User: The target is a YraN family protein from Hyphomicrobiales: MRGNPKAHRRATRRRAEEDGRRAETFAALYLRLKGYRIIATRYRTRVGEIDLVARRGPTLVFVEVKRRSGAGPAALAGALEAVNARRIAQAAEGFRSARPEFASFDCRFDVIVLAPARLPYHLEDAFRAP

The starting binder is a nanobody, numbered sequentially along its chain: EVQLVESGGGLVRAGGSLRLSCAASLRGVSFSSLYLGWFRQDPGKEREFVAAISDPLNFISYPDSVKGRFTISKDNARNAVYLQMNNLKPEDTAVYYCAVYSLSPGGYDYEEYWGQGTQVTVSS

Folding the sequences together gives this model.
């Protein structure tokens, strides 16, 4: 006899949320080591969410963090295909328009793909606002 | 727990060299598991990234402003990280800080530790 379906779904969502939080923490640390300053984490709006907002010099960078279980082009391609560029770009516009200190900054959309015990794959300028 | 002490700063003429050291005192964490960096700051300005090294990923990073002139290295046996600064310019004048990052157990957060800083002054 299987357990309670609603309780099972809640436990699965909580574990996925915890895994996502761990990935974002490591990505933020990785960006710090590449000289970025972290401006915001888990920036949420009604239209979308941005995992990390960072800056380096005059560039404001909106970062989507993805996990992969394995190495190789197929895992990377799958992570990139899962990116919802429209929703991220909409949230980024909201972030930027609310903060005049970034009005003159260049904007860039990056993806960081993480796998256990491996160097992050940081794809700069991974997509453009559609 | 991590405590950091920088040394090796001083006054040097443009074109000269200095070697900064950062000694770490550790409790409950292995030095080889830490993420290490150097930052610098002029008064009234934001802290600027200078170099980073992470072991075991053998990752090293520099901004364009110091690439080719500065070299970060570490000595796990001495719990130390170093910054070799060559061909120094007046623009390199700043207080230099050693920084260490440690992931919390479980990976939900990380801790930052900073030294007190060491002054580097480059005269033209």
């Amino acid at each position: 006899m299987r357990g309670n379906p609603k309780a099972h779904r809640r436990a699965t969502r909580r574990r996925a949320e915890e895994d996502g939080r761990r990935a974002e923490t490591f990505a933020a640390l990785y960006l710090r080591l590449k000289g970025y300053r972290i401006i915001a984490t888990r920036y949420r709006t009604r239209v979308g969410e941005i995992d990390l907002v960072a800056r380096r010099g005059p560039t404001l960078v909106f970062v989507e963090v993805k996990r992969r279980s394995g190495a190789g082009p197929a895992a990377l391609a799958g992570a990139l295909e899962a990116v919802n560029a429209r929703r991220i770009a909409q949230a980024a516009e909201g972030f930027r328009s609310a903060r005049p200190e970034f009005a003159s900054f260049d904007c860039r959309f990056d993806v960081i793909v993480l796998a256990p015990a491996r160097l992050p794959y940081h794809l700069e300028d991974a997509f453009r606002a559609p | 727990e991590v405590q950091l002490v920088e040394s090796g700063g001083g006054l040097v003429r443009a074109g000269g060299s200095l070697r900064l050291s950062c000694a770490a005192s550790l409790r409950g964490v292995s030095f080889s598991s830490l993420y290490l960096g150097w930052f610098r700051q002029d008064p009234g300005k934001e802290r600027e990234f200078v170099a980073a090294i992470s072991d075991p990923l053998n990752f090293i990073s520099y901004p364009d402003s110091v690439k080719g002139r500065f070299t970060i290295s570490k000595d796990n046996a001495r719990n130390a990280v170093y910054l070799q600064m060559n061909n120094l310019k007046p623009e390199d004048t700043a207080v230099y800080y050693c920084a260490v990052y440690s992931l919390s157990p479980g990976g939900y957060d990380y801790e930052e530790y900073w030294g007190q800083g060491t002054q580097v002054t480059v005269s033209s």

How does it sit?

Model: It lies along a target helix. The binder's Tyr35, Phe49, Ala52, Leu57, Phe59, Tyr101, Leu103 and Tyr110 cover a largely hydrophobic patch around target Phe26, Leu29 and Leu33. Binder Tyr108 rests further along the helix, near target Arg21 and Arg22. Binder Glu112 forms a salt bridge with target Arg32, and framework Glu46 pairs with target Arg37 and Arg55. Every structure and outcome here is computed, not measured in an assay.

User: Is it true that Y108K would leave binding unaffected?

Model: No, predicted binding drops. In CDR3, Tyr108 lies against target Glu18, Arg21 and Arg22, with a hydrogen bond to Arg22 and a backbone-mediated one to Thr25. The lysine candidate has no reliable pose, plausibly because it brings positive charge near those arginines.

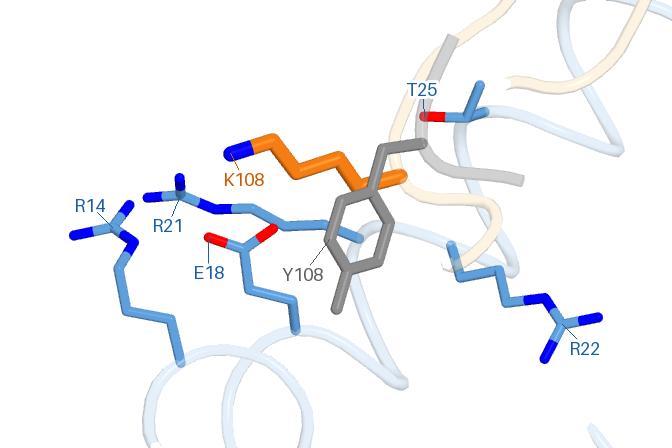
Y108K near target Glu18, Arg21, Arg22 and Thr25, with the old side chain gray, the new one orange and target residues blue. Only one of the repeated predictions is pictured each time, with dashes for its possible hydrogen bonds; the discussion ignores those that don't recur across predictions.

User: How would G107Q change the interaction?

Model: It is predicted to weaken it. Gly107 only grazes target Arg22 and Thr25, and with glutamine the placement becomes uncertain. This stretch of CDR3 may need glycine's small size or flexibility.

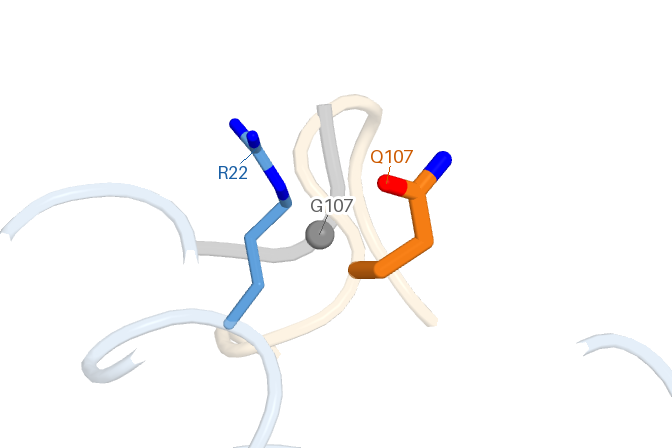
G107Q overlaid on the earlier pose, beside target Arg22.

User: True or false: the L57Y candidate binds less tightly than the parent sequence.

Model: True, far less tightly in the prediction. Leu57 in CDR2 nestles against target Phe26 and Leu119. Tyrosine yields no dependable pose, suggesting that its longer, polar-tipped ring fits this greasy spot poorly.

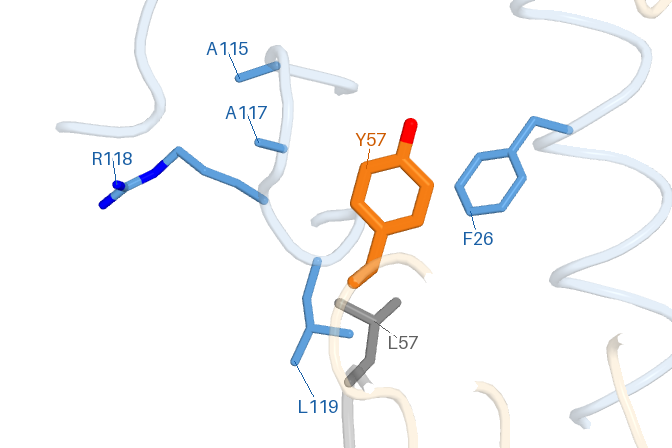
L57Y near target Phe26 and Leu119.

User: What would you anticipate from S61E?

Model: A decline in predicted binding. Ser61 in CDR2 skims target Leu33 and Lys34. Glutamate might seem a natural partner for that lysine, but no clear pose emerges, perhaps for lack of room.

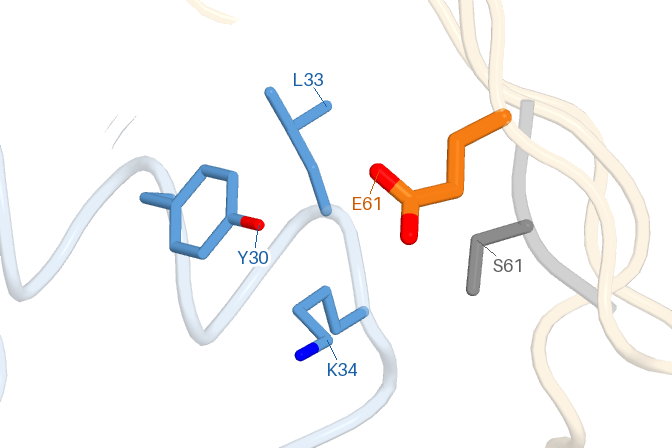
S61E near target Tyr30, Leu33 and Lys34.

User: Rate L57Y together with Y101I: helps, hurts or neutral?

Model: It hurts predicted binding badly, leaving the pose unresolved. Besides replacing Leu57, it removes the CDR3 ring that covers target Leu29, Arg32 and Leu33 and hydrogen-bonds to Arg32. L57Y is already very damaging alone, so isoleucine's effect is unknown.

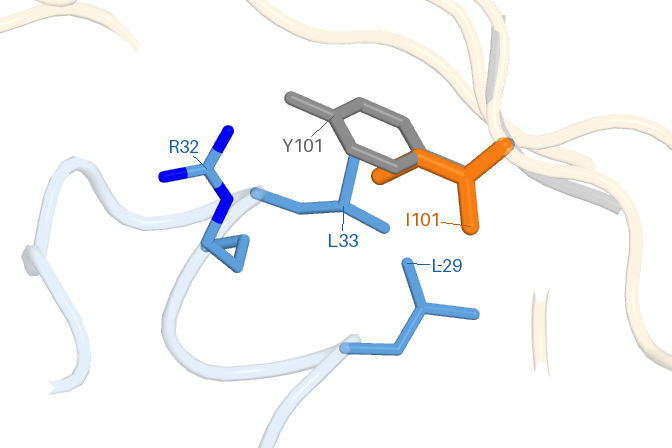
Y101I overlaid on the earlier pose, with target Leu29, Arg32 and Leu33.

User: Where does a candidate with G106S and Y108M land relative to the parent sequence?

Model: Above it in predicted binding, so both substitutions carry forward. Gly106 only brushes target Arg22, whereas Ser106 makes a backbone hydrogen bond with it. Met108 gives up tyrosine's contacts with Arg22, but keeps the packing on target Glu18 and Arg21 and the backbone bond with Thr25, and adds one with Arg21. Binder Leu103 loses contact with target Leu29. A flexible, uncharged side chain may help the loop settle, though neither substitution can be credited alone.

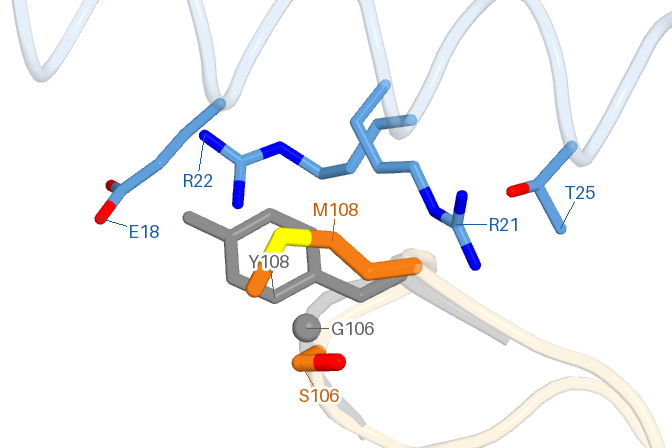
G106S and Y108M with target Glu18, Arg21, Arg22 and Thr25.

User: Would Y35F plus S106Y leave binding unaffected?

Model: No, predicted binding falls sharply, with no trustworthy pose. Tyr35 in CDR1, which starts out against target Phe26, Leu29 and Leu33, loses its hydroxyl. Ser106, bonded to target Arg22, becomes a bulky ring that may crowd the loop. Either could be responsible.

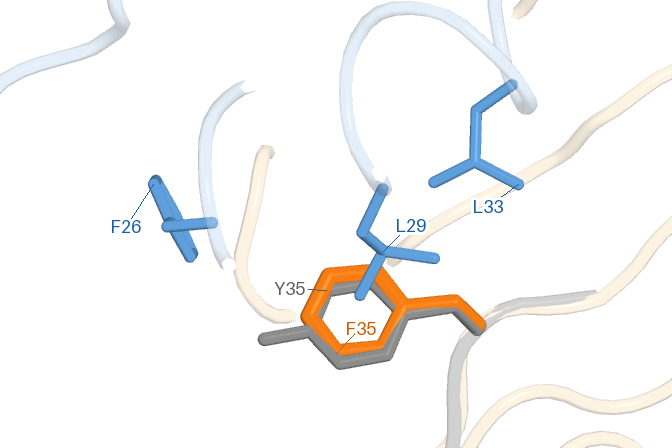
Y35F with target Phe26, Leu29 and Leu33.

User: What would Y101F do to the interaction?

Model: It is predicted to strengthen it, and this candidate becomes the parent sequence. Phenylalanine keeps the packing on target Leu29, Arg32 and Leu33 while losing the hydrogen bond to Arg32. The ring seems to be what matters, and a hydroxyl may cost more to bury here than its bond repays.

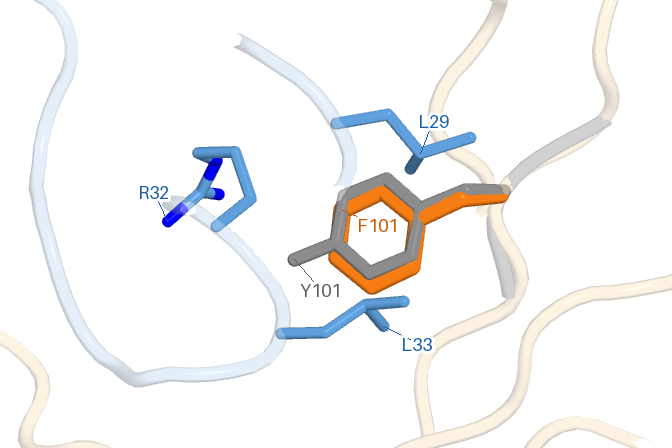
Y101F with target Leu29, Arg32 and Leu33.

User: True or false: L36P makes the binder hold less tightly.

Model: False; it is predicted to bind more tightly, and the substitution is kept. Leu36 in CDR1 has only a glancing contact with target Leu33, and proline has no lasting contact. The contacts don't explain the gain, though proline may influence the backbone next to binder Tyr35.

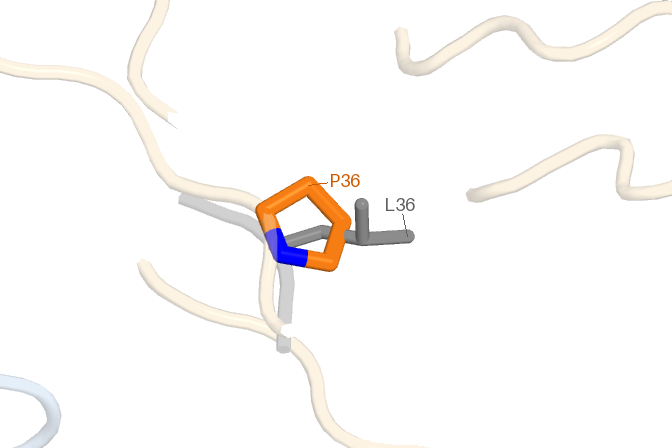
L36P, with no target residue close enough to be drawn.

User: If you tried E112Y, what would you expect?

Model: A steep decline in predicted binding. Glu112 in CDR3 forms a salt bridge with target Arg32, which neutral tyrosine cannot reproduce. The pose becomes doubtful, suggesting that this charge pair helps anchor the loop.

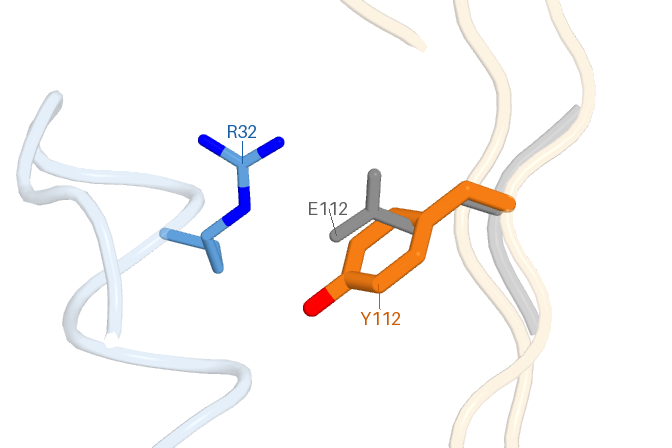
E112Y overlaid on the earlier pose, beside target Arg32.

User: Does S61L help, hurt or make no difference?

Model: It hurts considerably in the prediction. In the current parent sequence, Ser61 hydrogen-bonds to the backbone of target Leu33. Leucine has no hydroxyl to offer and gives no settled pose. Together with the glutamate result, this suggests a tight site suited to a small polar residue.

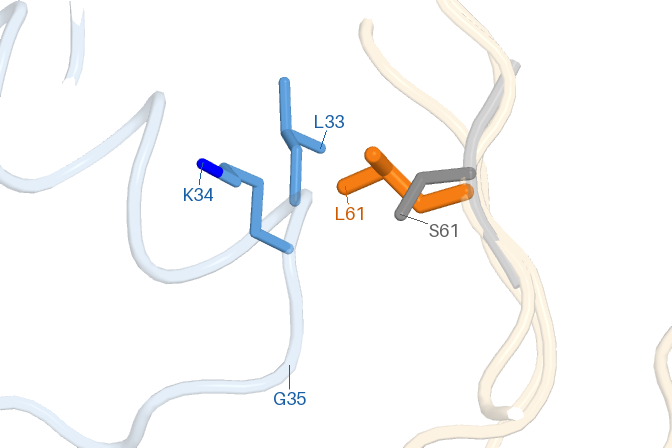
S61L overlaid on the earlier pose, with target Leu33, Lys34 and Gly35.

User: Where does L103P land against the parent sequence?

Model: Far below it in predicted binding. Leu103 in CDR3 is by now back against target Leu29, whereas proline makes no consistent contact. Binder Leu57 also loses target Phe26, although binder Phe59 gains target Lys34. Proline probably strips away hydrophobic cover and may distort the loop.

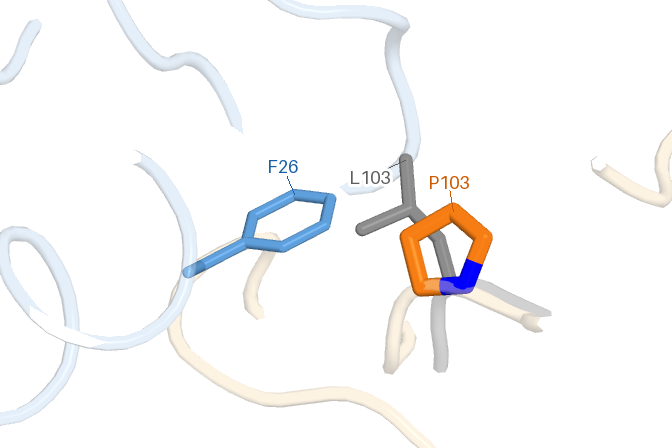
L103P near target Phe26, with the old binder overlaid on the new pose.

User: Is it true that P56L would leave binding unaffected?

Model: Yes, predicted binding is essentially unaffected, so the parent sequence stays. Neither proline nor leucine at this CDR2 position keeps contact with the target, so the extra hydrophobic surface apparently goes unused.

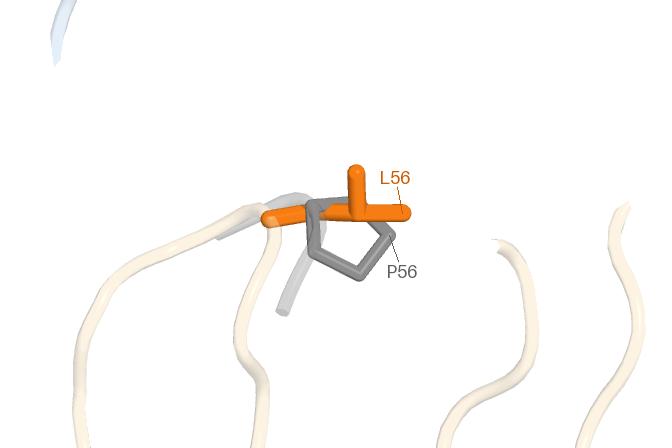
P56L, with no target residue near enough to show.

User: How would S102K alter the interaction?

Model: It likely wouldn't, according to the prediction, and it isn't kept. Neither side chain at this CDR3 position engages the target steadily. A salt bridge appears between binder Asp109 and target Arg21, but brings no clear benefit.

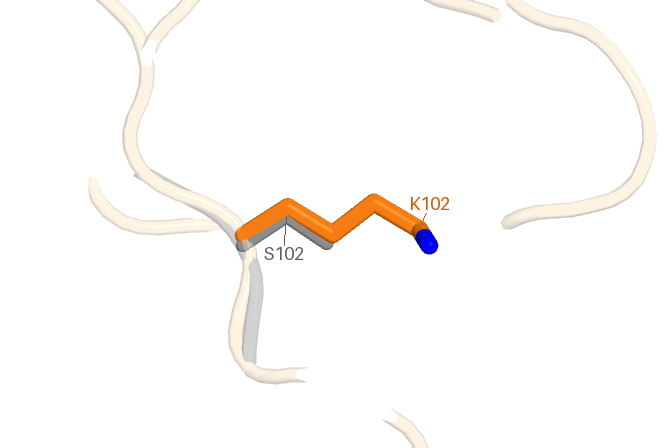
S102K, with no target residue within drawing range.

User: True or false: combining S61T and F101W loosens binding.

Model: True, the predicted loss is large, and the pose is uncertain. Threonine keeps a hydroxyl but adds a methyl where Ser61 meets the backbone of target Leu33. Tryptophan enlarges the ring lying on target Leu29, Arg32 and Leu33. Crowding is plausible at either site, but the two effects can't be separated.

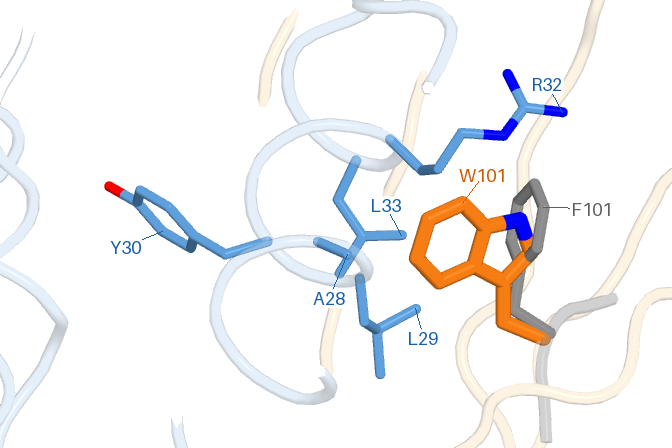
F101W overlaid on the earlier pose, with target Leu29, Arg32 and Leu33.

User: What outcome would you anticipate for D109S?

Model: Essentially no change in predicted binding, so Asp109 remains. Aspartate and serine both make only faint contact with target Thr25, and the negative charge at this CDR3 position seems dispensable.

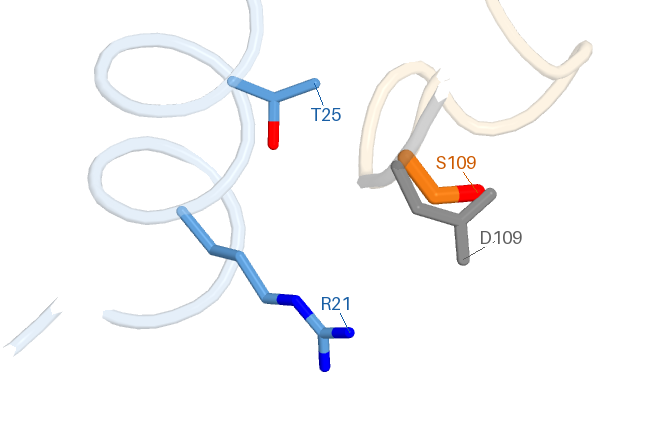
D109S near target Arg21 and Thr25.

User: How do you rate Y110F?

Model: Neutral in the prediction, and the parent sequence is unchanged. Both rings rest on target Ala28, Leu29 and Arg32, so this CDR3 contact appears not to depend on the hydroxyl.

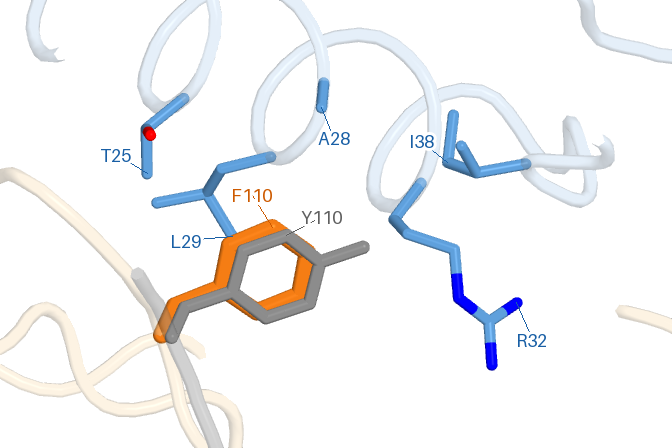
Y110F with target Ala28, Leu29 and Arg32.

User: Where does the candidate with F101L and G107K land?

Model: Well below the parent sequence, with a large predicted loss and no credible pose. Leucine replaces the flat ring on target Leu29, Arg32 and Leu33. Lysine adds bulk and positive charge where Gly107 passes close to target Arg21, Arg22 and Thr25. The earlier G107Q result makes lysine a suspect, but leucine may contribute too.

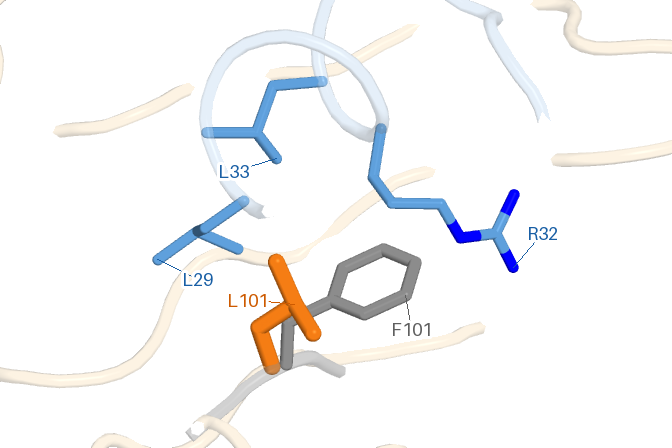
F101L overlaid on the earlier pose, with target Leu29, Arg32 and Leu33.

User: Which design is best overall?

Model: The one carrying L36P, Y101F, G106S and Y108M, which has a confidently modelled interface and is predicted to bind far better than the start: EVQLVESGGGLVRAGGSLRLSCAASLRGVSFSSLYPGWFRQDPGKEREFVAAISDPLNFISYPDSVKGRFTISKDNARNAVYLQMNNLKPEDTAVYYCAVFSLSPSGMDYEEYWGQGTQVTVSS

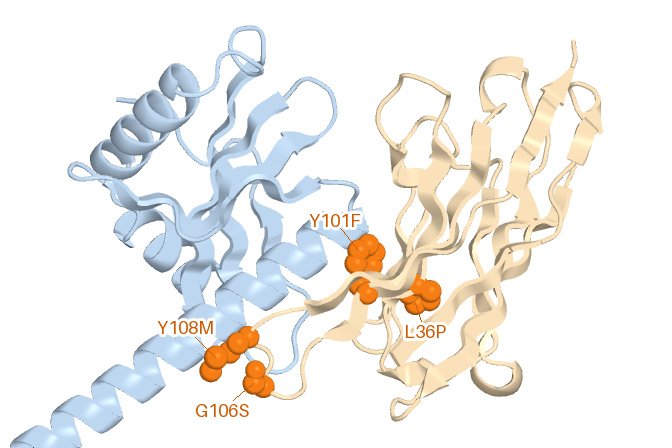
The final complex, with the target pale blue, the binder pale orange and the side chains that differ from the start as orange spheres.

User: What does this target want from a binder?

Model: The predictions favor close hydrophobic cover over target Phe26, Leu29 and Leu33. On the binder, that means leucine at 57 and 103, phenylalanine rather than tyrosine at 101, and either ring at 110, supported by Tyr35, Phe49, Ala52 and Phe59. Proline is favored at 36, for reasons the contacts don't reveal.

Around that core, they favor Glu112 opposite target Arg32 and a small Ser61 bonding to the backbone of target Leu33. Binder Glu46 keeps its salt bridges with target Arg37 and Arg55, though it is never varied. Near target Arg21 and Arg22, the preferred binder loop has Ser106 and Met108 as a pair, with glycine between them.

They argue against tyrosine at binder positions 57 and 112, larger side chains at 61 and 107, proline at 103 and lysine at 108. The substitutions tried at 56, 102 and 109, where target contact is faint or absent, make little predicted difference.